# Reading a nanobody interface with a RelE/ParE family toxin

The target is a type II toxin-antitoxin system RelE/ParE family toxin from a Verrucomicrobiota bacterium: MSFVIKKLPLAEQEALDAAIWYEERQPGLGEEFLNEVDRAVQVLSDSALLPRIRFADVRRAPIHRFKFYGVYYIVREDEVWILAIFHGRRHARQLEERREQIT

The starting binder is a 121-residue nanobody: QVQLVESGGGLVQAGGSLRLSCAASGYTFSGIYTGWFRQAPGKEREGVAAMKGDGSSTLYADSVKGRFTISRDKGKNTVYLQMDSLKPEDTATYYCAAWFRLFGTPIFSHWGQGTQVTVSS

Residues are numbered sequentially along each chain, without an antibody numbering scheme. Every structure and every effect on binding here is computed rather than measured.

The site is mostly helical. Target L16, A19, I20, L34, V37 and V41 form a hydrophobic surface, bordered by acidic E12, E23, E24, E31 and D38 and by K7 on a strand. The binder covers it mainly with F100, L102, F103, I107 and S109 of its CDR3 loop, while CDR1 and CDR2 reach the acidic rim. Each variant is built on the best design so far, called the parent, and compared with it.

## I107W

Binder I107 in CDR3 rests against target E12 and L16. With tryptophan here, the predicted grip on the target loosens.

The binder adopts a different pose, in which W107 meets target K7, E12, A15, V41 and I82. The indole is probably too bulky for the original arrangement.

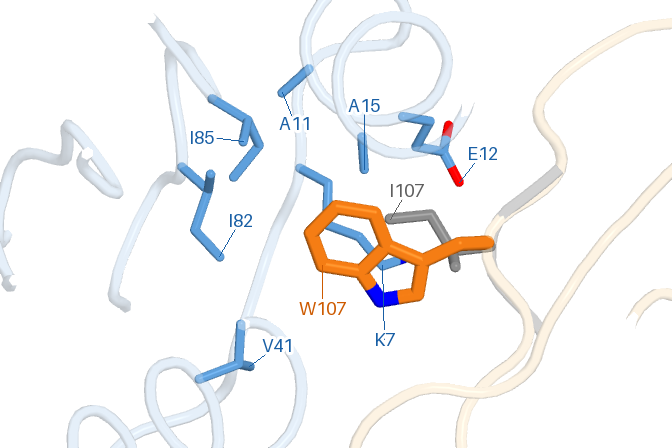
I107W near target K7, A11, E12, A15, V41, I82 and I85, with the parent laid onto the new pose, the old side chain gray, the new one orange and target residues blue. Only one of the repeated predictions is pictured each time, with dashes for its possible hydrogen bonds; only those that persist from model to model count as bonds in the text.

## L102R

Binder L102 lies against target L34 and V37. Once L102R is introduced, the modelled interaction weakens sharply.

No reliable pose emerges. A likely reason is that arginine brings a charge onto a hydrophobic surface, where shedding its water is costly.

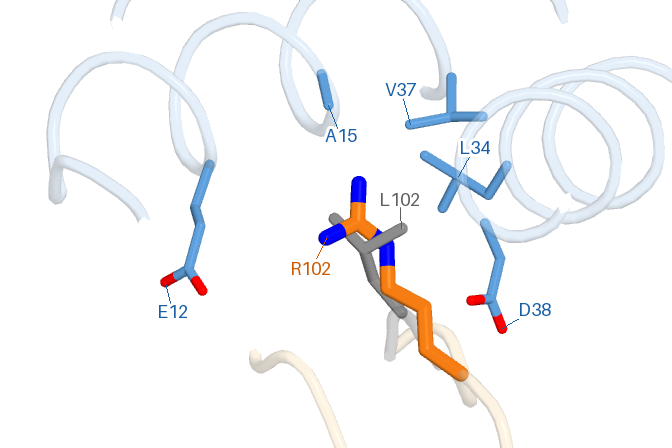
L102R laid onto the parent's pose, with target E12, A15, L34, V37 and D38.

## T105R

Binder T105, also in CDR3, has no consistent contact with the target. In silico, T105R should raise affinity, and this variant becomes the parent.

R105 forms a salt bridge with target E12. Binder F100 also gains contact with target E31, and binder F103 with target E12. The benefit could come from the charge pair or from the loop settling differently without threonine.

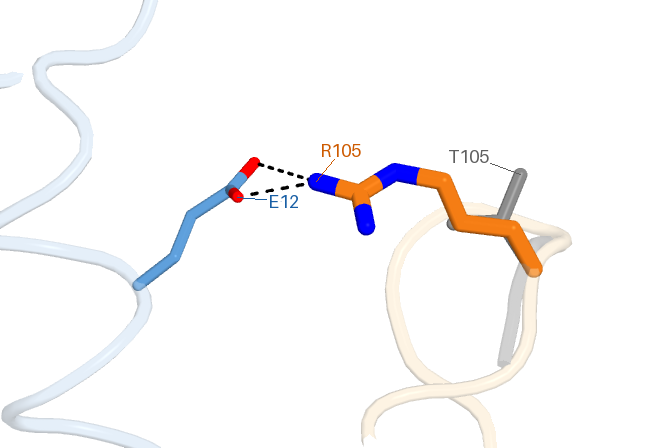
T105R beside target E12.

## K52F/L102R

Binder K52 in CDR2 forms a salt bridge with target E31, while binder L102 touches target L34 and V37. Together, these swaps push predicted binding far downward.

The variant cannot be placed with confidence. L102R was similarly damaging alone and may account for this, leaving the effect of K52F unknown.

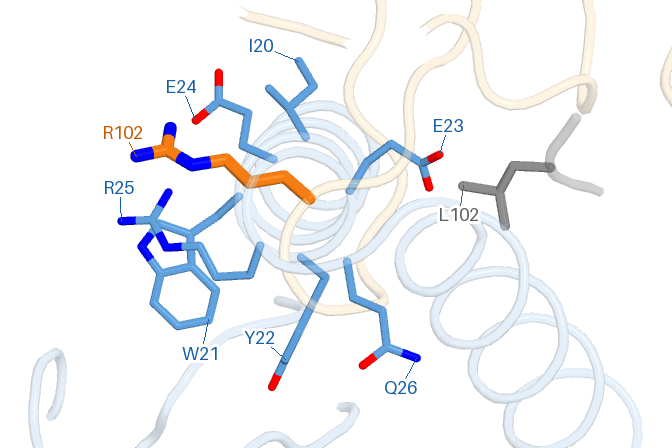
L102R with the variant laid onto the parent's pose, showing target I20 through Q26.

## F103R/S109A

Binder F103 touches target K7, E12, V37, D38 and V41, with a backbone hydrogen bond to D38. Binder S109 touches target I20. Set against the parent, the variant is predicted to bind far more weakly.

There is no dependable pose to inspect. Losing the aromatic ring over the target's valines is a plausible cause, but the two swaps are not separated here.

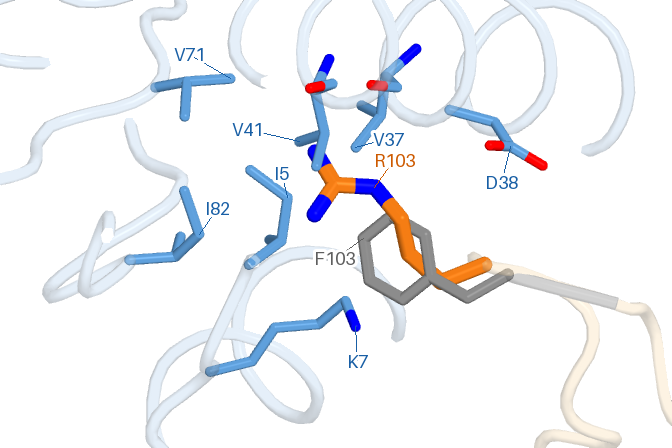
F103R laid onto the parent's pose, with target residues including K7, V37, D38 and V41.

## T28W/F100M

Binder T28 in CDR1 touches target P27, and binder F100 spans target L16, A19, E23, G30, E31 and L34. The computed grip of this variant loosens.

W28 finds no stable partner, and M100 keeps the hydrophobic contacts but loses target E23 and E31. Binder F29 and S30 pick up target E23, while binder S109 leaves target I20. Methionine may cover this surface less well than a ring, though either swap could be responsible.

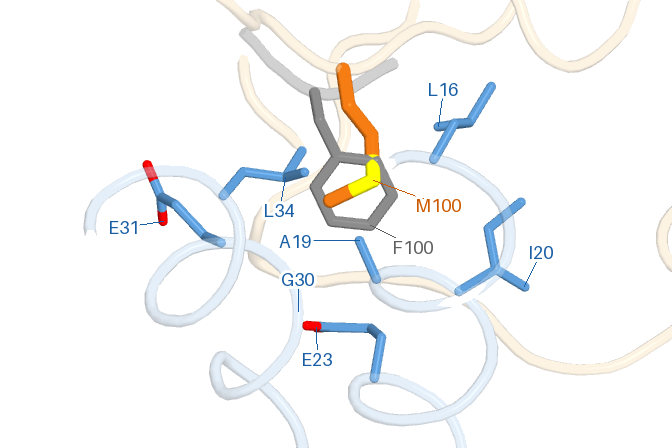
F100M among target L16, A19, I20, E23, G30, E31 and L34.

## Y33R/S109A

Binder Y33 in CDR1 makes no lasting target contact, and binder S109 sits against target I20. Once both swaps are introduced, the predicted interaction strengthens. The parent now carries Y33R/T105R/S109A.

R33 takes over the salt bridge to target E31 from binder K52, and A109 still touches target I20. Arginine may reach the glutamate more favorably, and alanine may suit a nonpolar neighbor better than serine does. Neither swap can be credited alone.

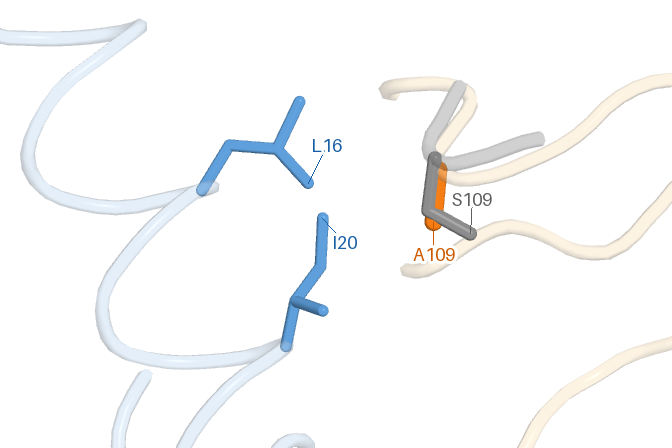
S109A beside target L16 and I20.

## I107T

In this parent, binder I107 leans on target L16. In silico, I107T should lower affinity.

T107 retains that contact, and binder G31 gains a backbone hydrogen bond to target E23. Threonine is smaller and more polar than isoleucine, so it probably makes a poorer partner for the leucine.

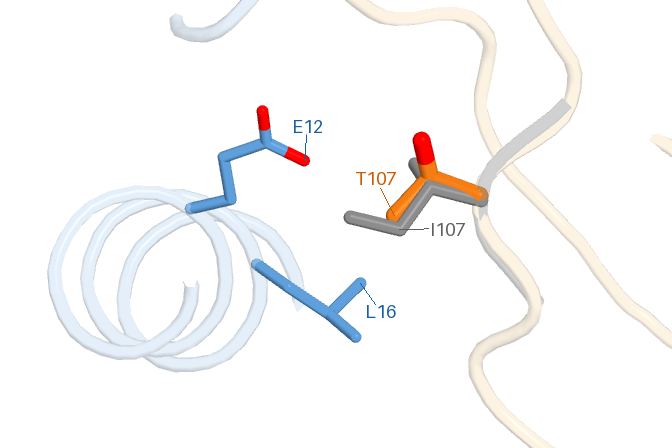
I107T beside target E12 and L16.

## F100K

Binder F100 now covers target L16, A19, I20, E23, G30, E31 and L34. Swapping in lysine pushes modelled binding steeply downward.

No trustworthy pose results. Despite the nearby glutamates, a flexible charged chain seems a poor substitute for a ring on this largely nonpolar patch.

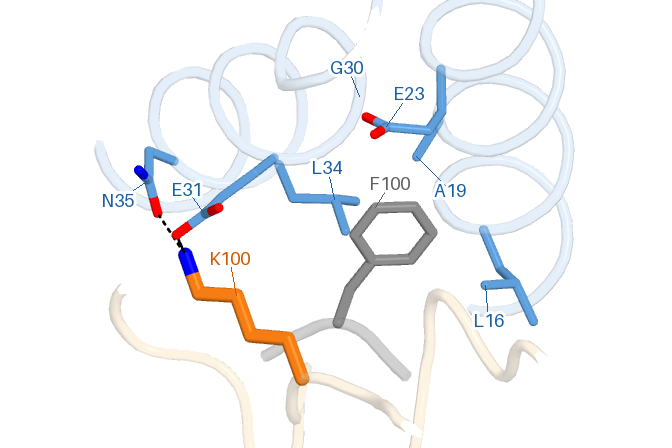
F100K with target L16, A19, E23, G30, E31, L34 and N35.

## I107Y

Tyrosine replaces binder I107, the neighbor of target L16. Compared with the parent, this variant is expected to bind much more weakly.

Y107 still touches target L16 and adds a hydrogen bond to target E12, so the contacts do not explain the drop. As with tryptophan, the ring may fit the space poorly.

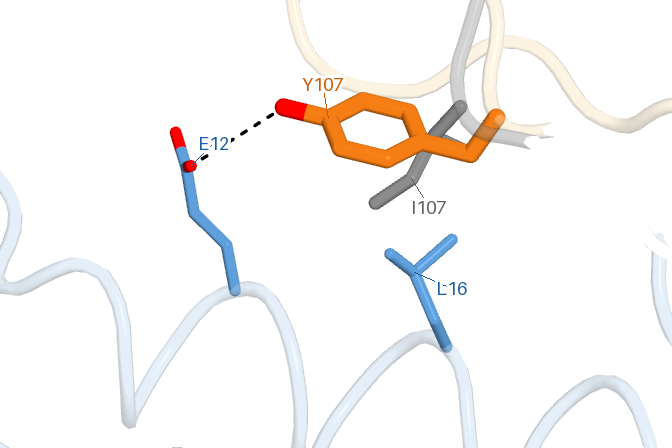
I107Y beside target E12 and L16.

## I32M/F108K

Binder I32 in CDR1 only grazes target E23, and binder F108 in CDR3 just brushes target L16. The predicted grip of this variant loosens greatly.

M32 holds no regular contact, while K108 lies against target L16. Binder F100 loses target A19 and E31, and binder A109 loses target I20. These wider losses suggest that one or both original residues help support the shape of CDR3.

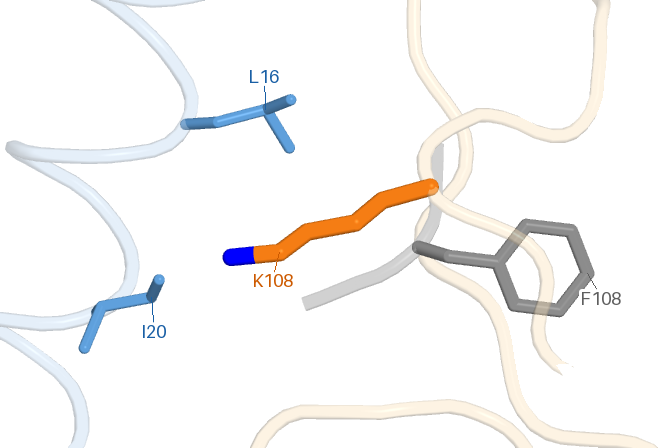
F108K beside target L16 and I20.

## I32P/F108Y

The same binder positions, lightly touching target E23 and L16 respectively, now receive proline and tyrosine. With these swaps in place, the computed interaction weakens.

P32 makes fuller contact with target E23, and Y108 still only skims target L16. The contacts offer no clear explanation, though proline could constrain CDR1 unfavorably.

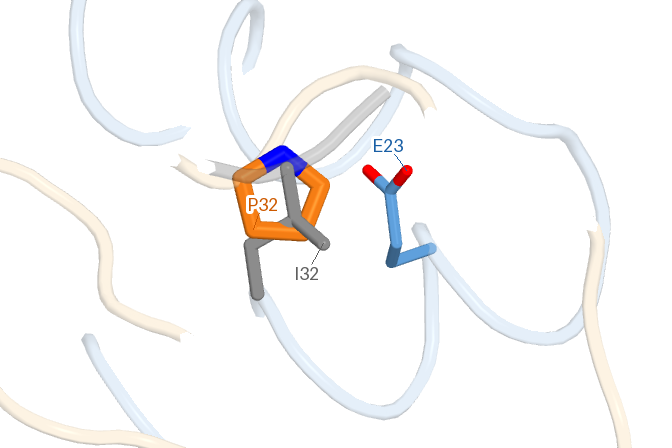
I32P beside target E23.

## F103K/I107V

Binder F103 touches target K7, E12, D38 and V41, and binder I107 touches target L16. In silico, this pair should lower affinity substantially.

The pose shifts. K103 meets target E31 and L34, hydrogen-bonds to target N35 and forms a salt bridge with target D38. V107 touches target L16 and I20. Meanwhile, binder R33 loses its salt bridge, and binder F100 loses target L16 and E31. The new polar contacts apparently cannot repay that disruption.

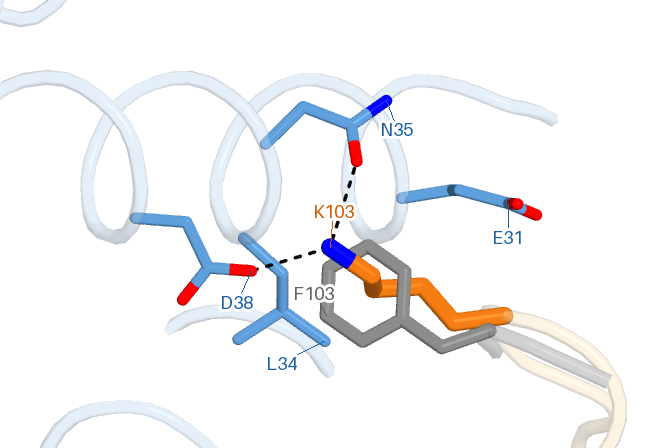
F103K with target E31, L34, N35 and D38, the parent laid onto the new pose.

## R105G

Binder R105 forms the salt bridge with target E12. Swapping it for glycine leaves predicted binding about where it was, and the parent keeps R105.

G105 has no persistent target contact, so the bridge appears dispensable in this parent. The earlier gain from T105R may owe something to the removal of threonine.

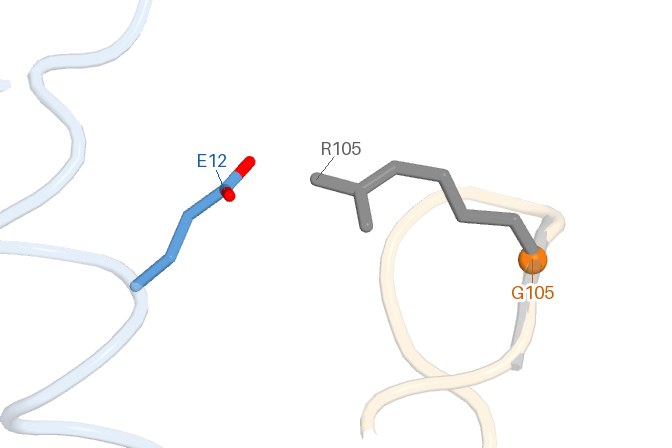
R105G beside target E12.

## F100Y

This swap adds a hydroxyl to binder F100, which touches target L16, A19, I20, E23, G30, E31 and L34. Relative to the parent, the variant is predicted to bind more weakly.

Y100 keeps most of these neighbors but loses target I20 and E23. Accommodating the hydroxyl may nudge the ring out of its preferred position.

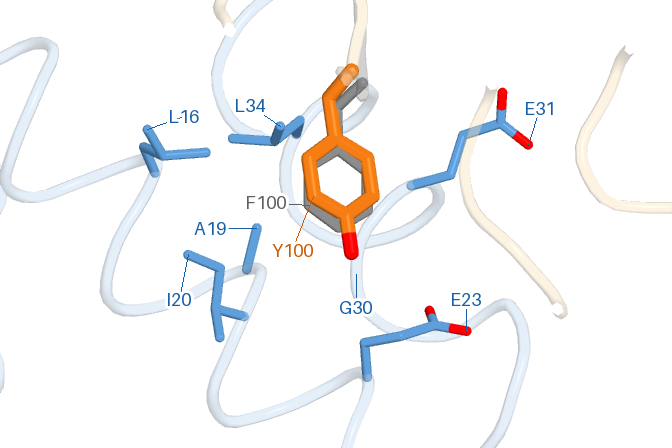
F100Y among target L16, A19, I20, E23, G30, E31 and L34.

## Y27V/L102F

Binder Y27 in CDR1 has no regular target partner in this parent, while binder L102 touches target L34 and V37. The modelled grip neither tightens nor loosens appreciably, so the parent stays.

V27 brushes target E23, and F102 adds target A15 to the leucine's contacts. Binder R101 gains a backbone hydrogen bond to target E31, while binder F103 loses target E12. Position 102 seems able to accept a larger hydrophobic side chain.

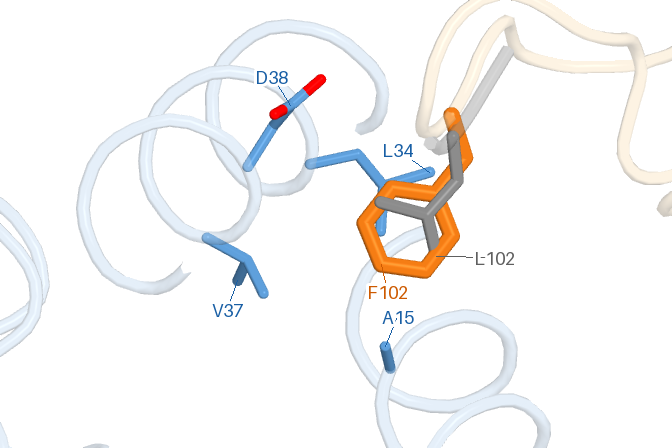
L102F with target A15, L34, V37 and D38.

## Y27A/R101A

Binder Y27 lacks a stable target contact, and binder R101 in CDR3 only grazes target L34. Once both become alanine, the predicted interaction persists essentially unaltered, and neither swap is kept.

A27 remains unengaged and A101 still skims target L34, suggesting that neither original side chain contributes much.

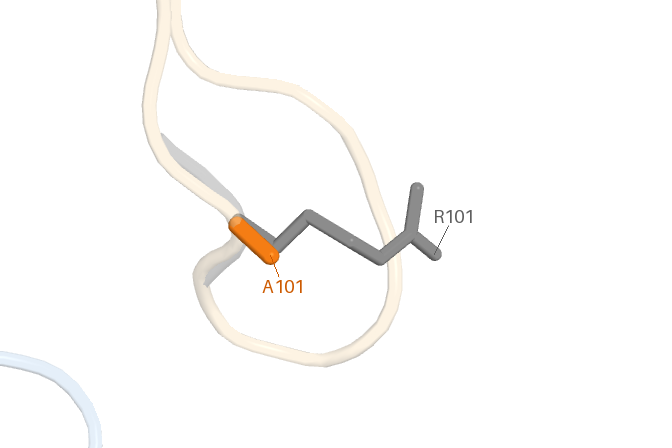
R101A, with no target residue close enough to be drawn.

## Y33R/T105R/S109A and what the target favors

The best design overall carries Y33R/T105R/S109A: QVQLVESGGGLVQAGGSLRLSCAASGYTFSGIRTGWFRQAPGKEREGVAAMKGDGSSTLYADSVKGRFTISRDKGKNTVYLQMDSLKPEDTATYYCAAWFRLFGRPIFAHWGQGTQVTVSS

Its predicted binding is far better than that of the starting nanobody, with moderate confidence in the modelled interface.

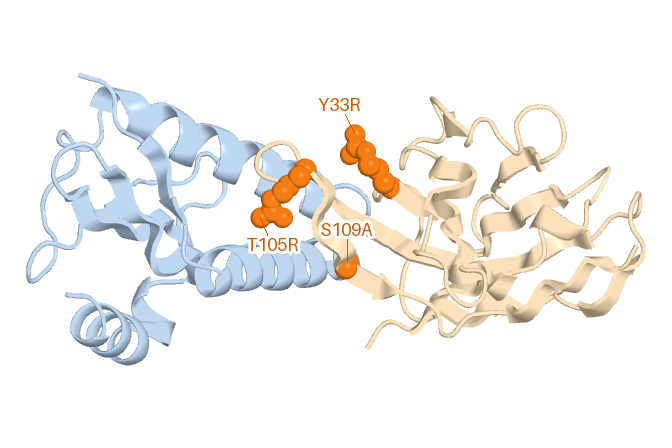
The whole final complex, with the target pale blue, the binder pale orange and the side chains of Y33R/T105R/S109A as orange spheres.

The predictions favor a hydrophobic CDR3 laid across the target's helices. Binder position 100 does best with phenylalanine, spanning the patch around target L16, A19 and L34. Position 102 accepts leucine or phenylalanine against target L34 and V37. Phenylalanine at 103 looks worth keeping, although it was only changed alongside other swaps. At 107, isoleucine against target L16 outperforms threonine, tyrosine and tryptophan.

Around that core, the predictions favor binder R33, paired with target E31, together with a small A109 against target I20. Arginine at binder position 105 reaches target E12, but glycine does about as well. Binder positions 27 and 101 tolerate alanine.

The changes to avoid, by these predictions, are positive charges at binder positions 100, 102 and probably 103, and large aromatic rings at 107. Binder I32 and F108 also deserve caution, since both attempts to change them together fare worse despite their light target contact. On this target, positive charge appears to belong at the acidic rim, and an added polar bond is no assurance of better predicted binding.